# Editing a nanobody against sporulation protein YabP

Target, sporulation protein YabP from the Terrabacteria group: MDNRLESVTLISEIKLNDRKKVSLSGLKKLVSFDPEEFVMDTNLGPLVLKGSNLEIVKLDIIDGNLQIKGKINSLVYLDGKDSKKDNGILAKLFK

Starting nanobody binder, numbered sequentially along the chain: QVQLQESGGGLVQAGGSLRLSCAASERTDDIYAFGWFRQGPGKEREFAAAIINSGDRTYYADSVKGRFTISRDNDKNTVYLQMNSLKPDDTAVYYCAAKEFATVYGGKQQPGKTYWGQGTQVTVSS

All structures and binding outcomes here are computed predictions, not measurements.

1. Would histidine in place of the binder's Tyr59 (CDR2), with glutamate in place of Pro111 (CDR3), improve predicted binding? Result: No, a setback. Tyr59 hydrogen-bonds to the target's Leu78 backbone and packs against Leu78, Gly80 and Leu90, while Pro111 only grazes the target. The candidate has no reliable pose, and neither edit can be blamed alone.

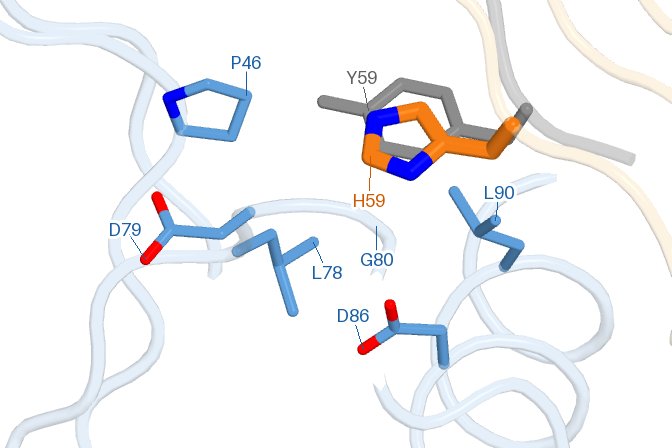
Histidine in place of Tyr59 near the target's Leu78, Gly80 and Leu90, with the old side chain gray, the new one orange and target residues blue. Each close-up shows one of several predicted models, with close polar atoms joined by dashes; some don't hold up in repeat predictions, and the text doesn't count them.

2. Is arginine in place of the binder's Ala33 (CDR1) predicted to improve on the current lead, still the starting design? Result: No, a large step backward. Alanine rests against Phe94 in a target helix. The model cannot place the candidate with confidence, perhaps because a long, charged side chain fits poorly beside that ring.

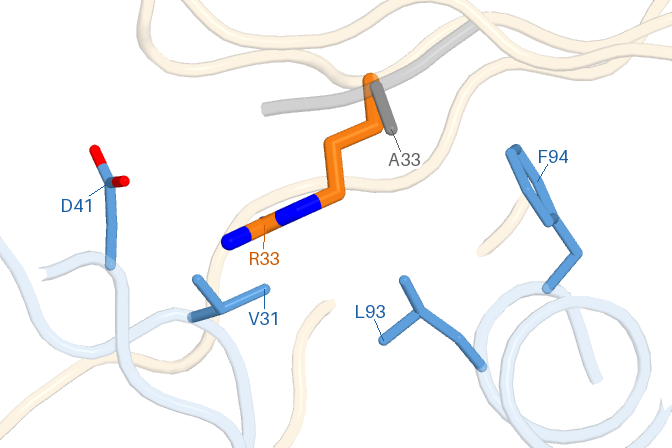
Arginine in place of Ala33, laid onto the earlier pose near the target's Leu93 and Phe94.

3. Does leucine in place of the binder's Gln109 (CDR3) reduce predicted binding? Result: No, it increases it, and this becomes the current lead. Both residues pack against Phe33 on a target strand, but nonpolar leucine probably suits the aromatic surface better. Other contacts shift too: the binder's Pro111 settles against Phe33, while its Lys65 loses a hydrogen bond to the target's Ser83.

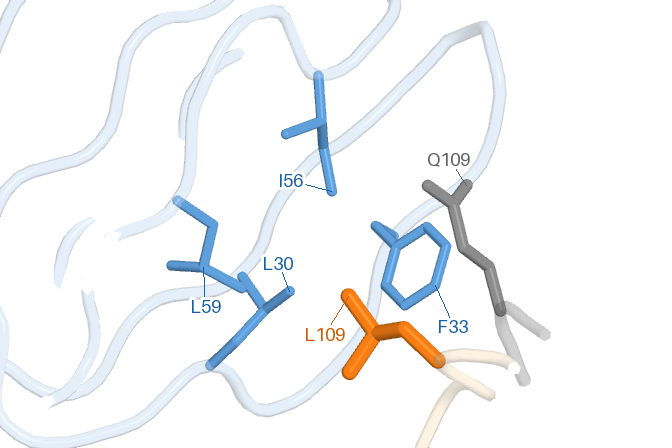
Leucine in place of Gln109 near the target's Leu30, Phe33 and Leu59.

4. Could serine in place of the binder's Lys99 and proline in place of Gly112, both in CDR3, boost predicted binding? Result: No, they likely reduce it sharply. Lys99 lies against the target's Val31, Leu93 and Phe94 and hydrogen-bonds to the Leu93 backbone. Gly112 makes a backbone hydrogen bond with Val31. No dependable pose emerges. Serine lacks lysine's reach and proline lacks a backbone NH, so either could be responsible.

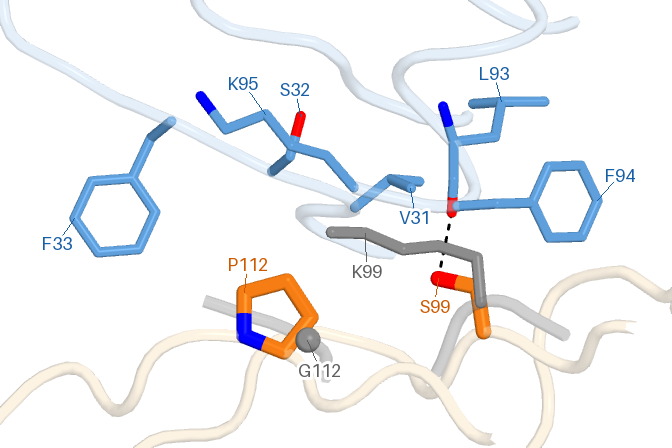
Serine in place of Lys99 and proline in place of Gly112 near the target's Val31, Leu93 and Phe94.

5. Is serine in place of the binder's Ala33 predicted to enhance affinity, reduce it or be neutral? Result: Affinity-reducing. Serine keeps the contact with the target's Phe94 and adds a hydrogen bond to the Leu93 backbone, while packing elsewhere rearranges. That bond may not repay the cost of burying a hydroxyl. With the arginine outcome, this suggests a small, nonpolar site.

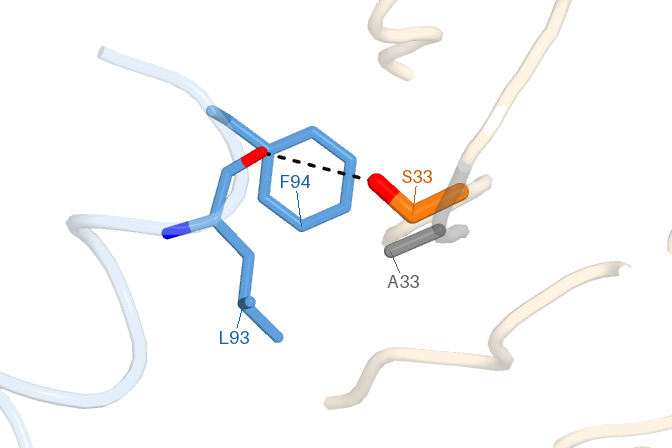
Serine in place of Ala33 beside the target's Leu93 and Phe94.

6. Would glutamine in place of the binder's Tyr32 (CDR1) give a better predicted binder? Result: No, a major setback. Tyrosine packs against the target's Val31, Asp41 and Leu93, bridging strands and helix. The candidate's placement is uncertain, plausibly because flexible glutamine cannot replace that broad ring.

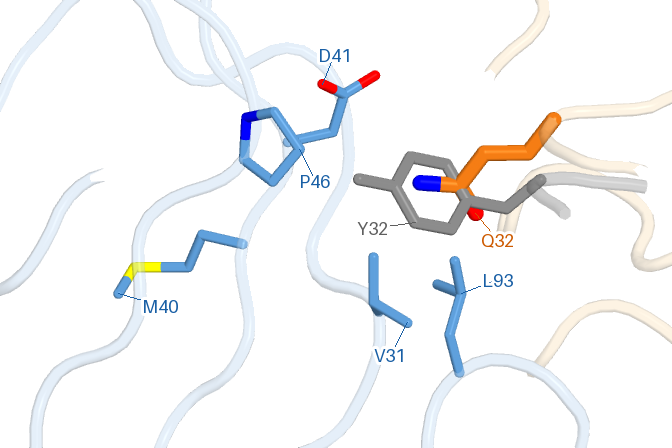
Glutamine in place of Tyr32 near the target's Val31, Asp41 and Leu93.

7. Are serine in place of the binder's Phe34 (CDR1) and serine in place of Ala102 (CDR3) together a predicted improvement? Result: No, a long step backward. Phe34 only brushes the target's Phe94, though it may support the nanobody's fold. Ala102 packs against the target's Leu30 and forms backbone hydrogen bonds with Leu30 and Val31. With no trustworthy pose, the two effects remain unresolved.

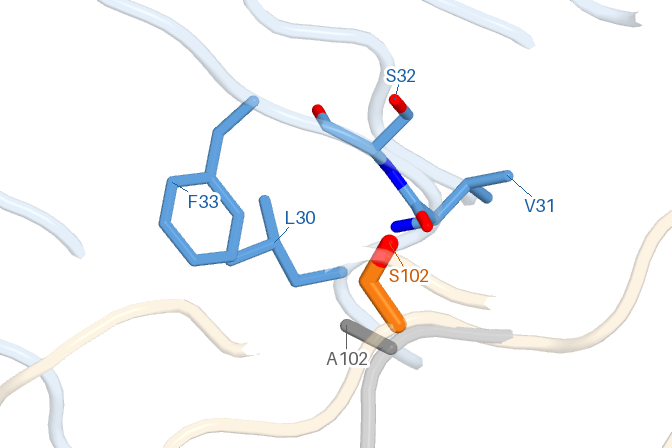
Serine in place of Ala102, laid onto the earlier pose near the target's Leu30 and Val31.

8. Does methionine in place of the binder's Ala50 (CDR2) weaken predicted binding? Result: No, binding holds, and the edit is not kept. Methionine packs against the target's Leu90 and Phe94, which alanine scarcely reaches. However, the binder's Ala33 loses contact with Phe94 and its Tyr59 with Asp86, so gains and losses may cancel.

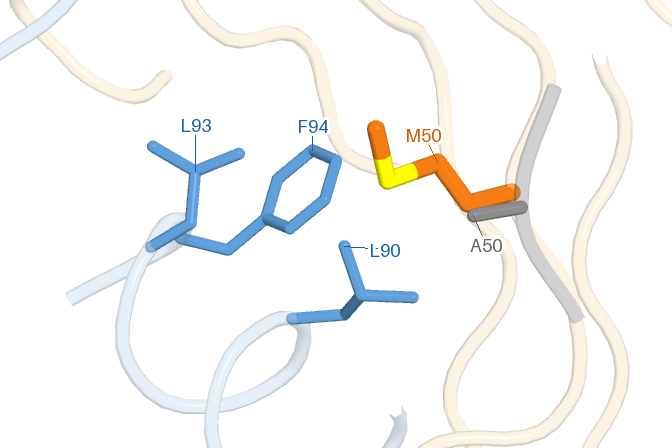
Methionine in place of Ala50 near the target's Leu90 and Phe94.

9. Could valine in place of the binder's Leu109 strengthen predicted binding? Result: No, it likely weakens it. Valine keeps the target's Phe33 and adds Ile56 and Leu59, but the binder's Lys99 and Gly112 lose their contacts with Val31, and its Phe101 leaves Asp41. The shorter side chain may pull CDR3 out of position.

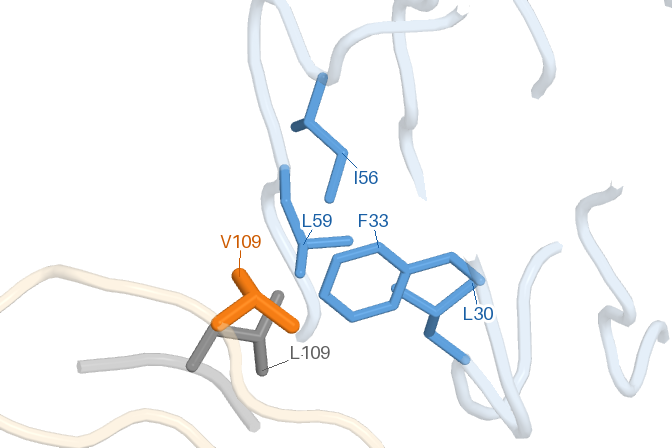
Valine in place of Leu109 near the target's Phe33, Ile56 and Leu59.

10. How does isoleucine in place of the binder's Thr114 (CDR3) affect predicted affinity? Result: Strongly affinity-reducing. Threonine packs against the target's Phe94 and hydrogen-bonds to its backbone. Isoleucine is bulkier and has no hydroxyl, either of which could explain why no convincing pose is found.

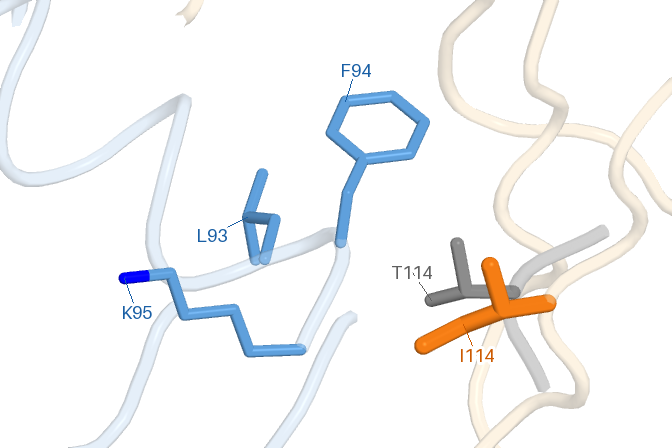
Isoleucine in place of Thr114 near the target's Phe94.

11. Would tyrosine in place of the binder's Phe34 improve the current lead's predicted binding? Result: No, a lateral change, and it is not carried forward. Both rings make only glancing contact with the target's Phe94, and the added hydroxyl finds no target partner.

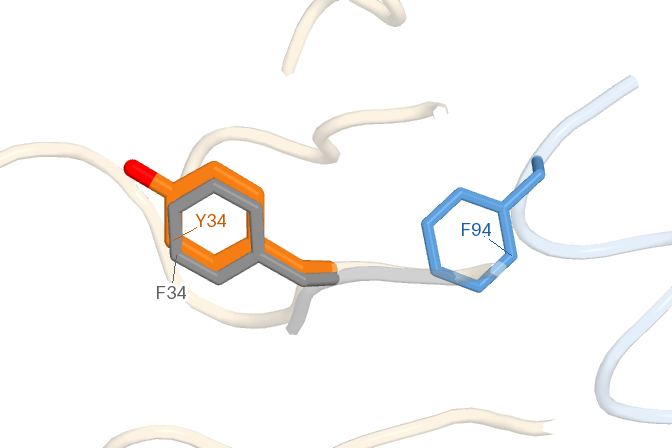
Tyrosine in place of Phe34 near the target's Phe94.

12. Is serine in place of the binder's Thr114 predicted to be an advance? Result: Yes, an improvement, and the current lead now carries Leu109 and Ser114. Serine preserves both the packing and the backbone hydrogen bond at the target's Phe94. The binder's framework Trp116 gains its own bond to that backbone, perhaps because removing a methyl group allows a closer approach.

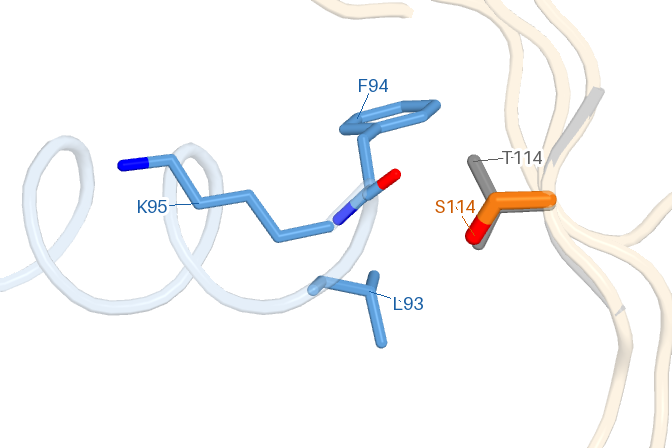
Serine in place of Thr114 near the target's Phe94.

13. Does phenylalanine in place of the binder's Ser114 lower predicted binding? Result: Yes, it lowers it greatly. The hydroxyl suited to bonding with the target's Phe94 backbone is gone, and the pose becomes unreliable. All the residues tried here fit a tight site that prefers a small hydrogen-bond donor.

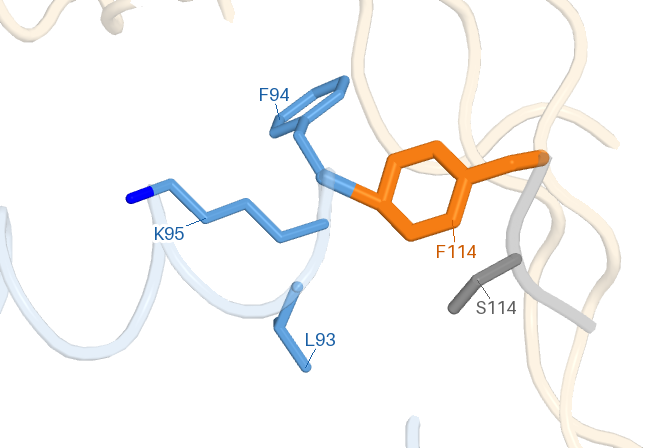
Phenylalanine in place of Ser114 near the target's Phe94.

14. Could threonine in place of the binder's Asp30 (CDR1), with arginine in place of Pro111, boost predicted binding? Result: Yes, they likely do, and both join the current lead. Position 30 has no steady target contact before or after. Arginine keeps proline's packing against the target's Phe33 and adds a hydrogen bond to its backbone. The binder's Tyr32 gains a bond to Asp41 and its Leu109 reaches Leu30 and Leu59, although its Lys99 loses the Leu93 bond. Arginine's contribution is more visible, but neither edit is tested alone.

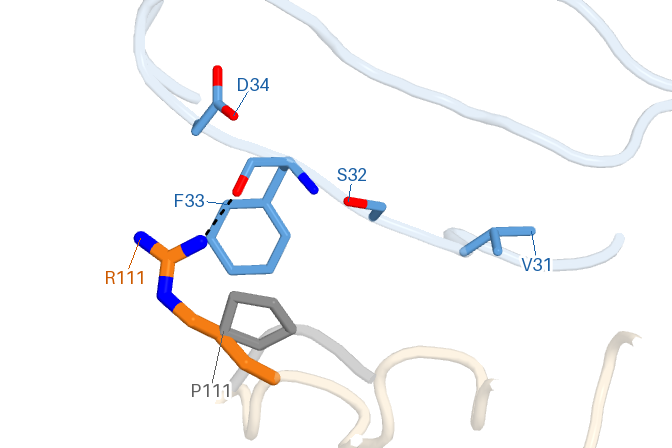
Arginine in place of Pro111 near the target's Ser32, Phe33 and Asp34.

15. Is tyrosine in place of the binder's Leu109 expected to raise affinity, lower it or leave it level? Result: Strongly affinity-reducing. Tyrosine retains the target's Phe33 and Leu59 but trades Leu30 for Ile56, and the binder's Tyr32 loses its bond to Asp41. Given glutamine and valine as well, this patch seems to prefer a nonpolar side chain of leucine's size and shape.

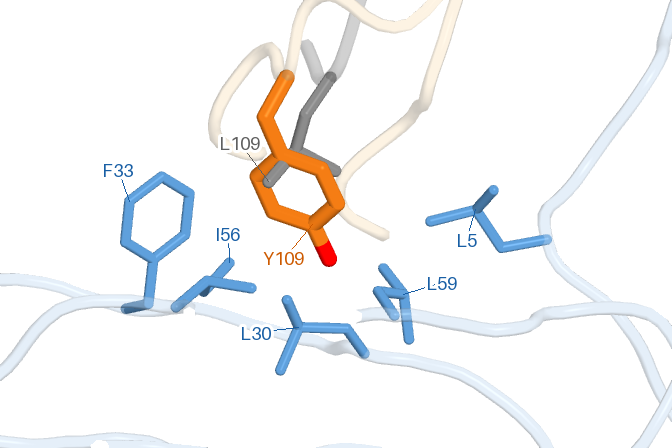
Tyrosine in place of Leu109 near the target's Leu30, Phe33, Ile56 and Leu59.

16. Would alanine in place of the binder's Ser54 (CDR2), with arginine in place of Ala97 (CDR3), improve predicted binding? Result: No, a severe setback. Ser54 hydrogen-bonds to the target's Lys28 and Asp41, and Ala97 packs against Phe94. The model settles on no firm pose. Losing the hydroxyl, crowding Phe94 or both could be the cause.

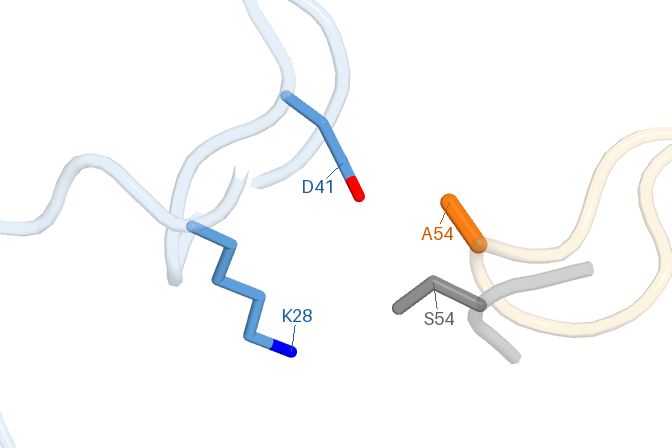
Alanine in place of Ser54 near the target's Lys28 and Asp41.

17. Is arginine in place of the binder's Tyr59 predicted to beat the current lead? Result: No, a large step backward. Arginine keeps the hydrogen bond to the target's Leu78 backbone and still touches Gly80 and Leu90. It loses the packing against Leu78, however, and the binder's Tyr32 no longer bonds to Asp41. Tyrosine's ring probably matters beyond its hydrogen bond.

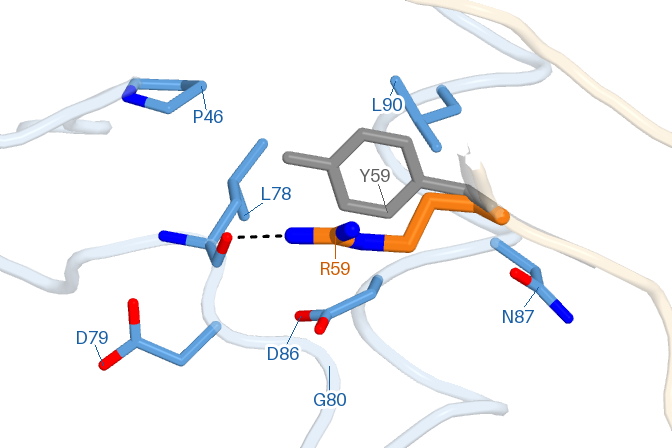
Arginine in place of Tyr59 near the target's Leu78, Gly80 and Leu90.

The best design overall is candidate 14, carrying Thr30, Leu109, Arg111 and Ser114. It is predicted to bind far better than the starting design, with a confidently modelled interface.

Final sequence: QVQLQESGGGLVQAGGSLRLSCAASERTDTIYAFGWFRQGPGKEREFAAAIINSGDRTYYADSVKGRFTISRDNDKNTVYLQMNSLKPDDTAVYYCAAKEFATVYGGKLQRGKSYWGQGTQVTVSS

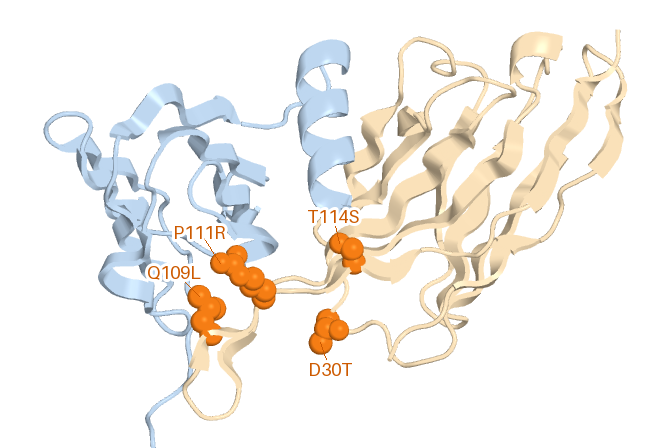
The final complex, with the target pale blue, the binder pale orange and side chains that differ from the start as orange spheres.

The predictions favor a close fit around the target's Phe94. The binder's Phe37 and Trp116 supply aromatic packing there, alongside small, nonpolar Ala33 and Ala97 and the long chain of Lys99. Position 114 does best with serine, whose hydroxyl can reach the Phe94 backbone.

Along the target's strands, the predictions favor leucine at binder position 109 against Leu30, Phe33 and Leu59, and tyrosine at 32 across Val31 and Asp41. The binder's Tyr59 covers the target's Leu78 and Leu90. Its Ser54, Ala102 and Arg111 add hydrogen bonds, though these positions are edited only in pairs.

The predictions argue against polar or charged residues at binder position 33, bulk at 114, valine or tyrosine at 109, and giving up the rings at 32 and 59. Added contacts do not reliably help when they come at the expense of existing ones.